# Side-chain swaps in a minibinder for glycine cleavage system protein H

The target was glycine cleavage system protein H from an unclassified Chloroflexota bacterium.

Target sequence: MFKVKQGCWYSQAGMWVQLEDGLARAGVTDFAQQTSGDVAFVALPRPGSTIRQGASLGEIETVKVTFDVTSPVSGGVREVNPALEDSPELVNQDPYGAGWLVLVELSDWETDRANLLTAEQYLDVMRAQAEEEAKNR

Starting binder: SYEKLAEEIASGENTKEYAEMFYDKVTEKQEELEDELETGNTDDYNKAQIELIKANHYKKQAKEIIERIENGEDDEHDVEELLFILKFLQ

The two are predicted to dock like this:
């Protein structure tokens, strides 16, 4: 049904995190994008902004819903994905690759990591959510 | 032409005038899309919905550029935003 990328950390809010030499790349998970619908617009902070784990990072508007993007990490925004202004559908098409959202200069990774899930743990959370949705059909 | 307009916008001259023009053109496209969705006159409802969402955001961006310039608060990114709106309108 949905994919989970090995080697990433995950938030319960449906964000993935991958370390890249002292930086962290983050985006929405395959589960999150599948349940949200086709993405039409992505609002992200400007490079140089400071963000905190659990705070708003931006918004994604789909044909189905508008939802807040909750930051999985704390730090300084180094870069936002320049392709998403022109091609927001990359979030749907390649959520772990070309659909990435932000690149963050981490300020306290050890604290952030303690609040994140491994791929296996995230898969268990998503299975529980899928089972809950099936019971409420 | 698209290339000529893009070069003129990239120069940074007349940014307010281009933002005003694009506000009007995006508004026309927004109204057309709203009519297509309301009357069912579209072959692809999902695509039309996406285009309308984009039009809504670009209309707001154009208005914000105009307001920033009128307040003496123009932003170095205004030109880049106009270039995205131009691409949407072509």
């Amino acid at each position: 049904m949905f994919k989970v990328k090995q080697g990433c950390w995950y938030s319960q809010a449906g964000m993935w995190v991958q370390l890249e030499d002292g930086l962290a790349r983050a985006g929405v998970t395959d589960f999150a994008q599948q349940t949200s619908g086709d993405v039409a617009f992505v609002a992200l902070p400007r490079p140089g902004s400071t963000i905190r784990q659990g705070a708003s990072l931006g918004e994604i508007e789909t044909v189905k819903v508008t939802f807040d993007v909750t930051s999985p990490v704390s730090g300084g925004v180094r870069e936002v994905n320049p392709a998403l202004e022109d091609s927001p559908e990359l979030v749907n098409q390649d959520p772990y690759g070309a659909g990435w959202l932000v690149l963050v200069e981490l300020s306290d990774w050890e604290t952030d990591r303690a609040n994140l899930l491994t791929a296996e743990q995230y898969l268990d959370v998503m299975r529980a959510q899928a089972e809950e949705e099936a019971k409420n059909r | 032409s698209y290339e000529k307009l893009a070069e003129e916008i990239a120069s940074g001259e007349n940014t307010k005038e281009y933002a005003e023009m694009f506000y009007d053109k995006v508004t026309e496209k927004q109204e057309e899309l709203e009519d297509e969705l309301e009357t069912g006159n579209t072959d692809d409802y999902n695509k039309a919905q996406i285009e309308l969402i984009k039009a809504n955001h670009y209309k707001k961006q154009a208005k914000e550029i105009i307001e920033r310039i009128e307040n003496g608060e123009d932003d170095e990114h205004d030109v880049e935003e106009l270039l995205f709106i131009l691409k949407f309108l072509q």

All structures and binding effects described here were computed, and none was measured.

## N46->P, H57->Y and F84->T

The first candidate replaced the binder's N46, H57 and F84. On the target, N46 hydrogen-bonded to D38, H57 leaned on F41 and hydrogen-bonded to E61, and F84 lay against E85 and D86.

The mutant was predicted to bind far less avidly than its parent, the starting design. No reliable binding arrangement emerged. Proline can disrupt a helix, but the three swaps could not be judged separately.

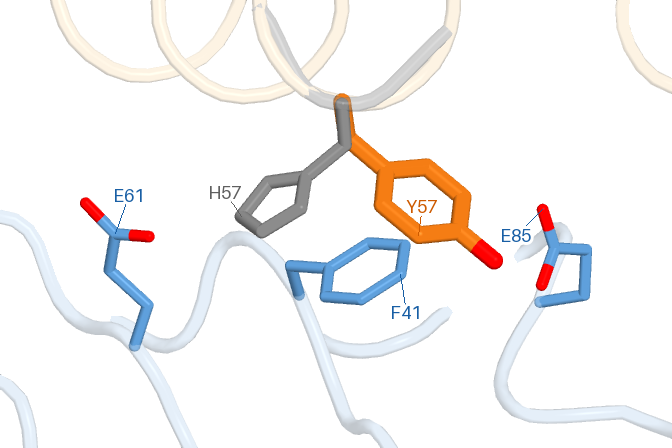
H57->Y overlaid on the parent's pose near target F41, E61 and E85, with the old side chain gray, the new one orange and target residues blue. These views use one predicted model apiece and draw its polar contacts as dashes; the text counts only contacts that most of the models share.

## K54->H, Y58->F and F84->Y

The binder's K54 only grazed target A40, D86 and P88. Its Y58 hydrogen-bonded to target E85, and its F84 rested on E85 and D86.

The binder bearing these swaps underperformed the parent by a wide predicted margin and could not be placed with confidence. Phenylalanine lacks the hydroxyl that tyrosine offered E85, one possible cost among several.

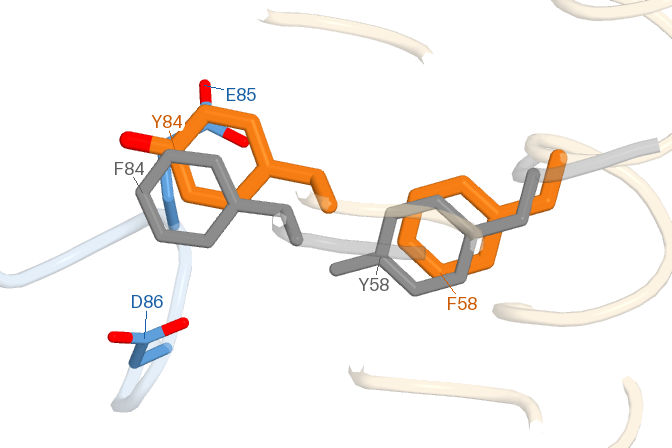
F84->Y and Y58->F beside target E85 and D86.

## Q61->V

The binder's Q61, in helix 3, made only glancing contact with target F41 and E85.

In the computational screen, Q61->V was predicted to leave binding about the same. Valine found no lasting contact, and the binder adopted a different pose. The glutamine probably contributed little, and the parent was retained.

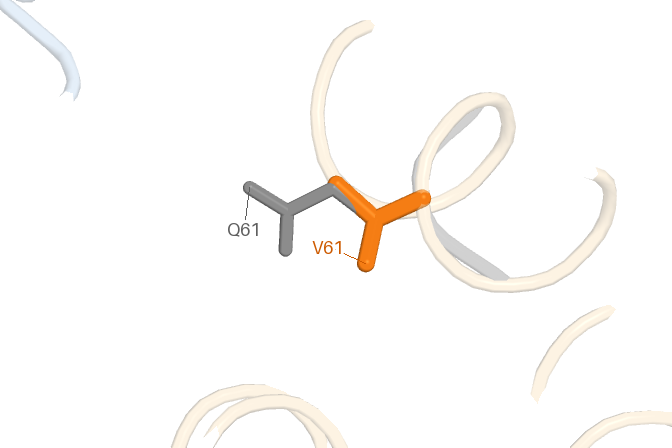
Q61->V, with the old binder laid onto the new pose and no target residue near enough to draw.

## N46->Y, K54->A and H77->N

This candidate altered the binder's N46, which hydrogen-bonded to target D38, and its marginal K54. It also replaced H77, which lay against target R46 and hydrogen-bonded to it.

The predicted outcome for engagement of the target was a large loss. With no trustworthy pose, the cause was unclear, though disturbing two polar contacts at once may have been too much.

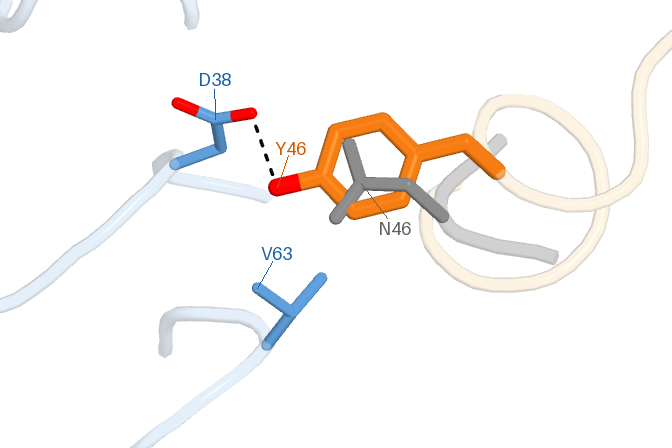
N46->Y near target D38 and V63.

## Y58->K, Q61->N and E81->A

The binder's Y58 hydrogen-bonded to target E85. Its Q61 brushed target F41 and E85, while its E81, in helix 4, just reached target R46.

In the model, these swaps appeared to leave the binder better at binding, and the candidate became the new parent. K58 formed a salt bridge with E85, while N61 and A81 made no consistent contact. The binder's K54 also settled against target P88. A positive charge plausibly suited the acidic E85 and D86 patch, although lysine's share of the gain was not isolated.

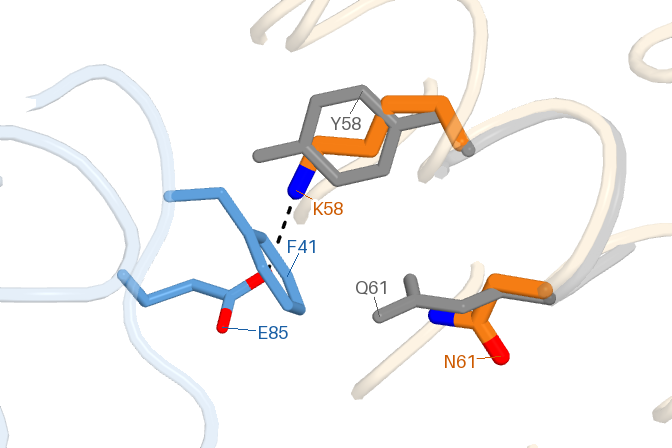
Y58->K and Q61->N near target F41 and E85.

## Q49->N, I50->E and F84->H

The binder's Q49 skimmed target V63, its I50 nestled against target A40 and V63, and its F84 covered target E85 and D86.

The variant's predicted grip was much looser than the parent's, with no dependable pose. One suspect was the glutamate, which put a negative charge at a position facing nonpolar side chains close to target D38.

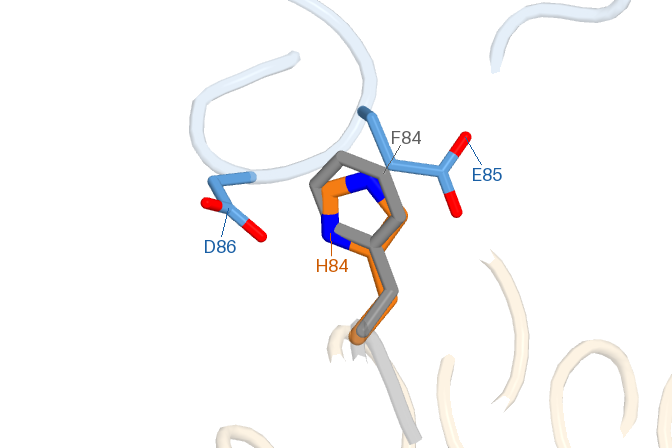
F84->H overlaid on the parent's pose beside target E85 and D86.

## I53->Y

The binder's I53, in helix 3, sat against target A40, E61 and V63.

This mutant was expected to bind far less avidly than the parent, and the model found no convincing placement for it. Tyrosine's long, rigid ring was probably too bulky for a spot that accommodated a compact, branched side chain.

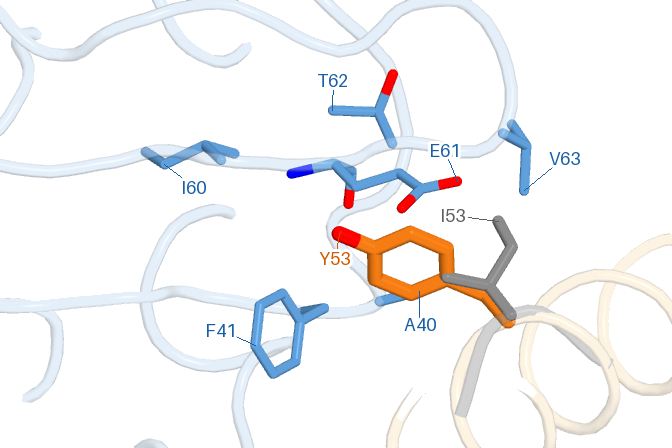
I53->Y overlaid on the parent's pose among target A40, F41, E61, T62 and V63.

## Q49->R, K58->M and F84->I

These swaps replaced the binder's Q49 at the edge of target V63, its K58 in the salt bridge with target E85, and its F84 against E85 and D86.

The binder bearing them fell far short of the parent in the predictions, and its position was uncertain. Methionine resembles lysine in length but has no charge, so losing the salt bridge may have contributed.

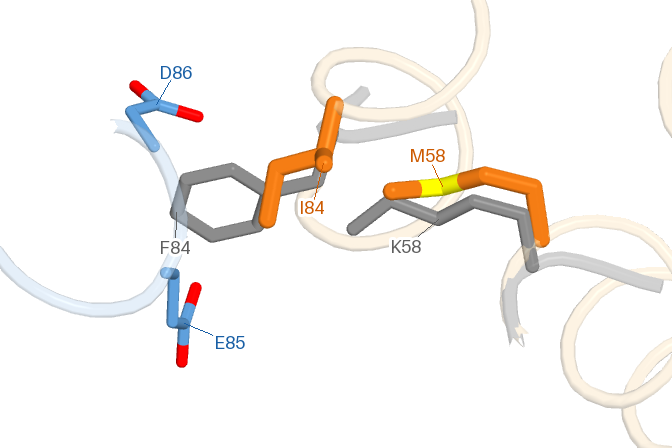
F84->I and K58->M beside target E85 and D86.

## F84->H

Here the binder's F84, the helix 4 ring lying against target E85 and D86, was changed alone.

The swap was predicted to strengthen binding, and this candidate became the parent. H84 kept both packing contacts and added a hydrogen bond to D86. Histidine offers a flat ring that can also donate a hydrogen bond, which likely suited these acidic neighbors. The earlier setback that included this swap therefore pointed toward Q49->N, I50->E or the combination.

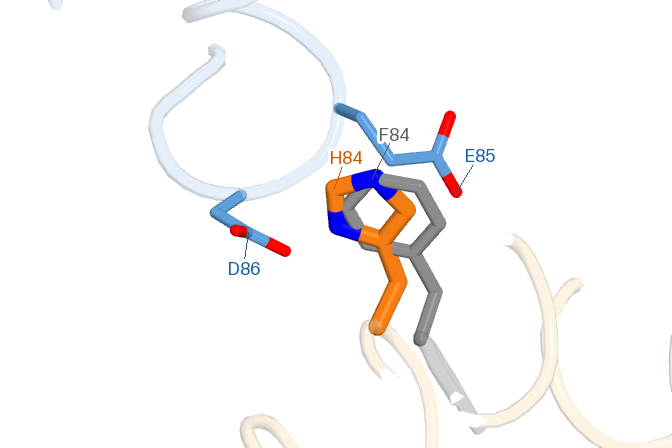
F84->H next to target E85 and D86.

## N46->E, I53->R and H77->K

In the new parent, the binder's N46 still hydrogen-bonded to target D38, and I53 pressed against target A40 and E61. Its H77 now only brushed target R46.

The computed outcome for target engagement was a steep loss, with no credible pose. Glutamate could have been repelled by D38, and arginine may have been too long for the space that isoleucine filled.

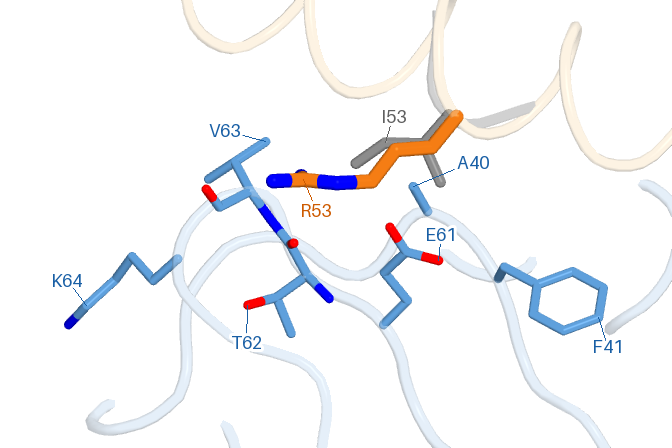
I53->R overlaid on the parent's pose near target A40, F41, E61, T62 and V63.

## H57->Y

The binder's H57 rested on target F41 and hydrogen-bonded to target E61.

In the model, H57->Y appeared to leave the binder worse at binding. Yet tyrosine kept both interactions and also lay against E61, so the contacts did not explain the decline. The larger ring may simply have fitted less comfortably.

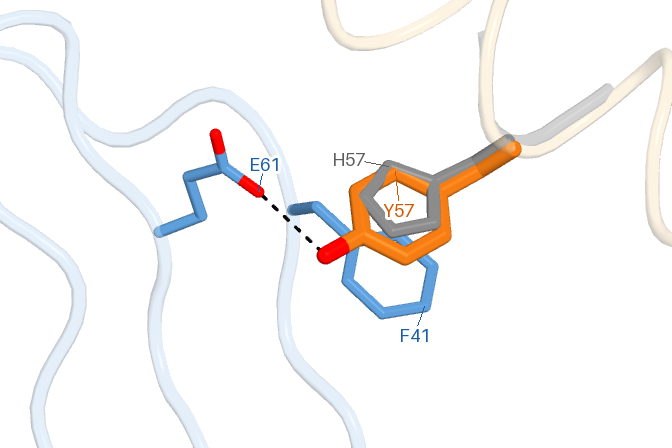
H57->Y beside target F41 and E61.

## N46->V, I50->E and H84->S

The binder's N46 hydrogen-bonded to target D38, and its I50 lay across target D38, A40 and V63. Its H84 contacted target E85 and D86, hydrogen-bonding to the latter.

The variant's modelled grip was far looser than before. V46 lost the hydrogen bond and merely grazed V63. E50 still met A40 and V63 but brought its negative charge close to D38, and S84 touched only E85. The binder's Q49 and I53 gained contact with V63, while its K54 left target P88. Charge repulsion and the missing hydrogen bonds probably outweighed the new packing.

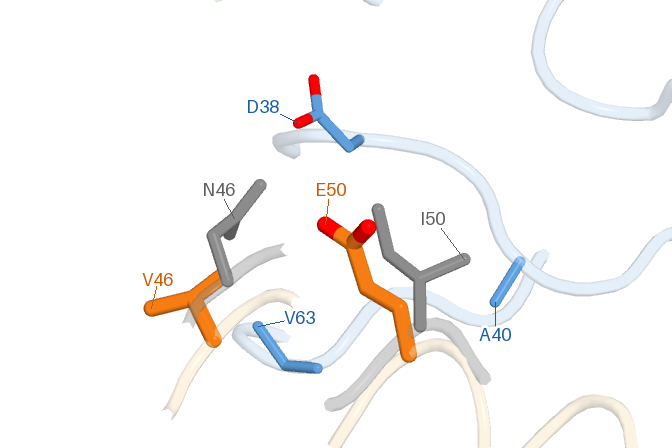
I50->E and N46->V near target D38, A40 and V63.

## I50->H

This candidate changed only the binder's I50, which spanned target D38, A40 and V63.

The mutant was predicted to bind much less avidly than the parent and had no well-defined pose. Although histidine might have paired with D38, its flat, polar ring was probably a poor substitute for isoleucine against A40 and V63.

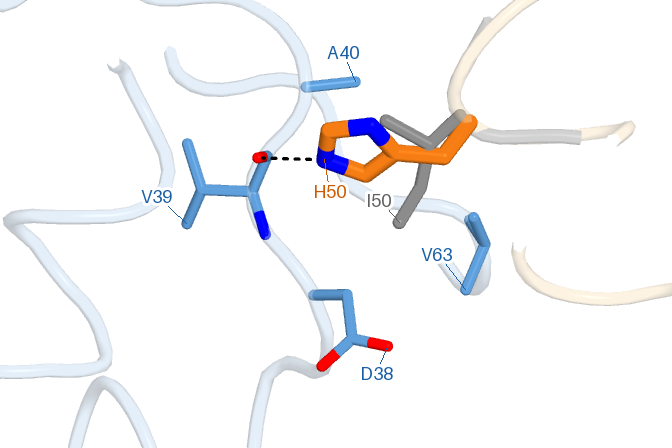
I50->H among target D38, V39, A40 and V63.

## Q49->R, I53->Y and K58->L

The binder's Q49 lightly touched target V63, I53 fitted against target A40 and E61, and K58 paired with target E85.

The binder bearing these swaps was computed to underperform the parent badly, and no reliable complex emerged. I53->Y had already been damaging alone in an earlier parent and may have sufficed here. Leucine also removed the charge needed for the salt bridge.

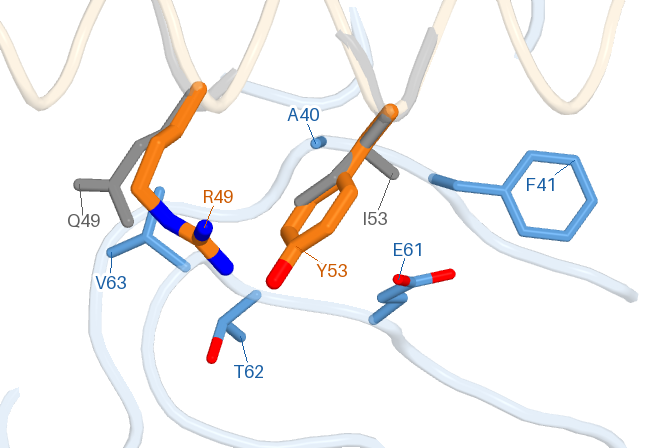
I53->Y and Q49->R overlaid on the parent's pose near target A40, F41, E61, T62 and V63.

## N46->R, I50->P and K58->R

All three swaps fell in the binder's helix 3, where N46 hydrogen-bonded to target D38, I50 covered target D38, A40 and V63, and K58 formed a salt bridge with target E85.

Together they were predicted to weaken binding sharply. The new arginine at 46 held no steady contact, and P50 scarcely reached A40 and V63. R58 kept the salt bridge and added a hydrogen bond to the E85 backbone.

Elsewhere, the target's R46 gained a salt bridge with binder D75 but also met the like-charged binder R68. Binder K54 lost target P88, and H84 lost its hydrogen bond to target D86. Proline may have distorted the helix as well as removing nonpolar contact.

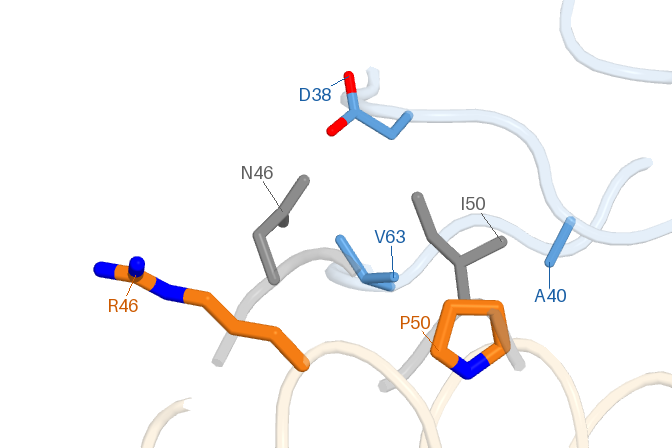
I50->P and N46->R near target D38, A40 and V63.

## H57->Q

The binder's H57, which lay on target F41 and hydrogen-bonded to target E61, was again changed alone.

The predicted outcome for engagement was a large loss. Glutamine stayed against F41 but made no hydrogen bond to E61. Tyrosine had kept that bond and cost less, suggesting that the site favored a ring able to reach E61, with histidine the closer fit.

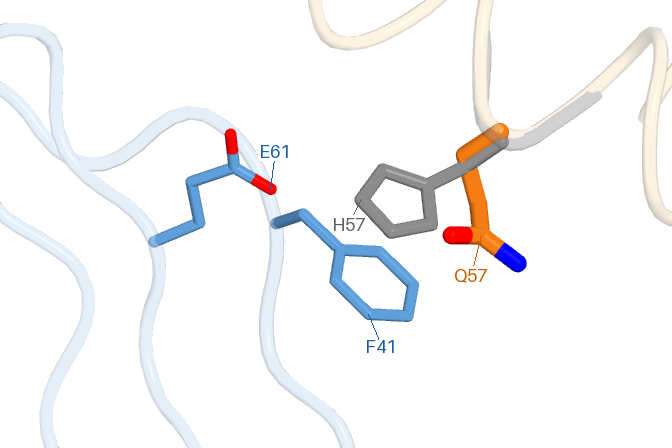
H57->Q beside target F41 and E61.

## I53->L, K54->R and K87->R

The binder's I53 contacted target A40 and E61, K54 rested on target P88, and K87 formed a salt bridge with target D86.

In the model, these conservative swaps appeared to leave the binder far worse at binding. L53 kept its contacts and added target V63. R54 touched A40 and P88 and hydrogen-bonded to the D86 backbone, while R87 lay against D86 and kept the salt bridge. This richer set of contacts offered no explanation for the loss.

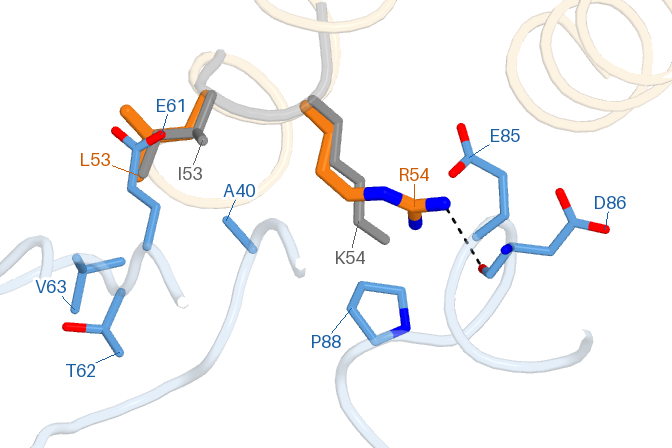
I53->L and K54->R near target A40, E61, V63, D86 and P88.

## What the target favors

The best design carried Y58->K, Q61->N, E81->A and F84->H. It was predicted to bind far better than the starting design, with a confidently modelled interface.

Final binder: SYEKLAEEIASGENTKEYAEMFYDKVTEKQEELEDELETGNTDDYNKAQIELIKANHKKKNAKEIIERIENGEDDEHDVEALLHILKFLQ

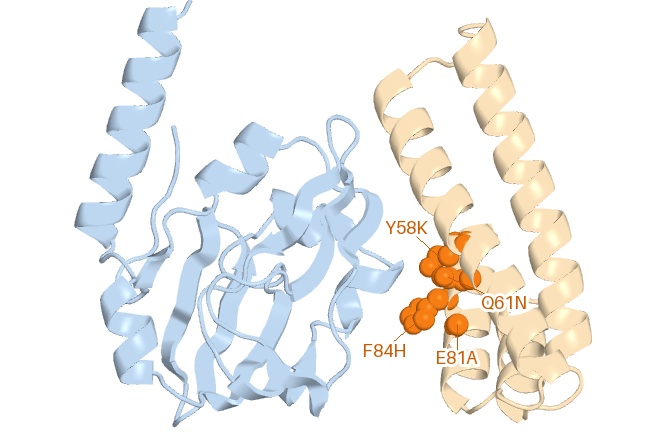
The final complex, with the target pale blue, the binder pale orange and the side chains that differ from the start as orange spheres.

The predictions favored isoleucine at binder positions 50 and 53, against the target patch around A40, V63 and E61. They also favored histidine at 57, resting on target F41 and hydrogen-bonding to E61, and at 84, lying on target E85 and D86 and hydrogen-bonding to D86.

Around these, the favored design met the target's acidic residues with hydrogen-bond donors and positive charges: N46 for D38, K58 for E85 and K87 for D86, while K54 leaned on P88. These positions were only changed in groups, so their individual preferences were less certain. Binder positions 61 and 81 made no steady contact.

The predictions argued against histidine at 50, tyrosine at 53, and tyrosine or especially glutamine at 57. More tentatively, they disfavored negative charge near target D38, proline in helix 3 and an uncharged, nonpolar residue at 58. Extra contacts alone were no guarantee of better predicted binding.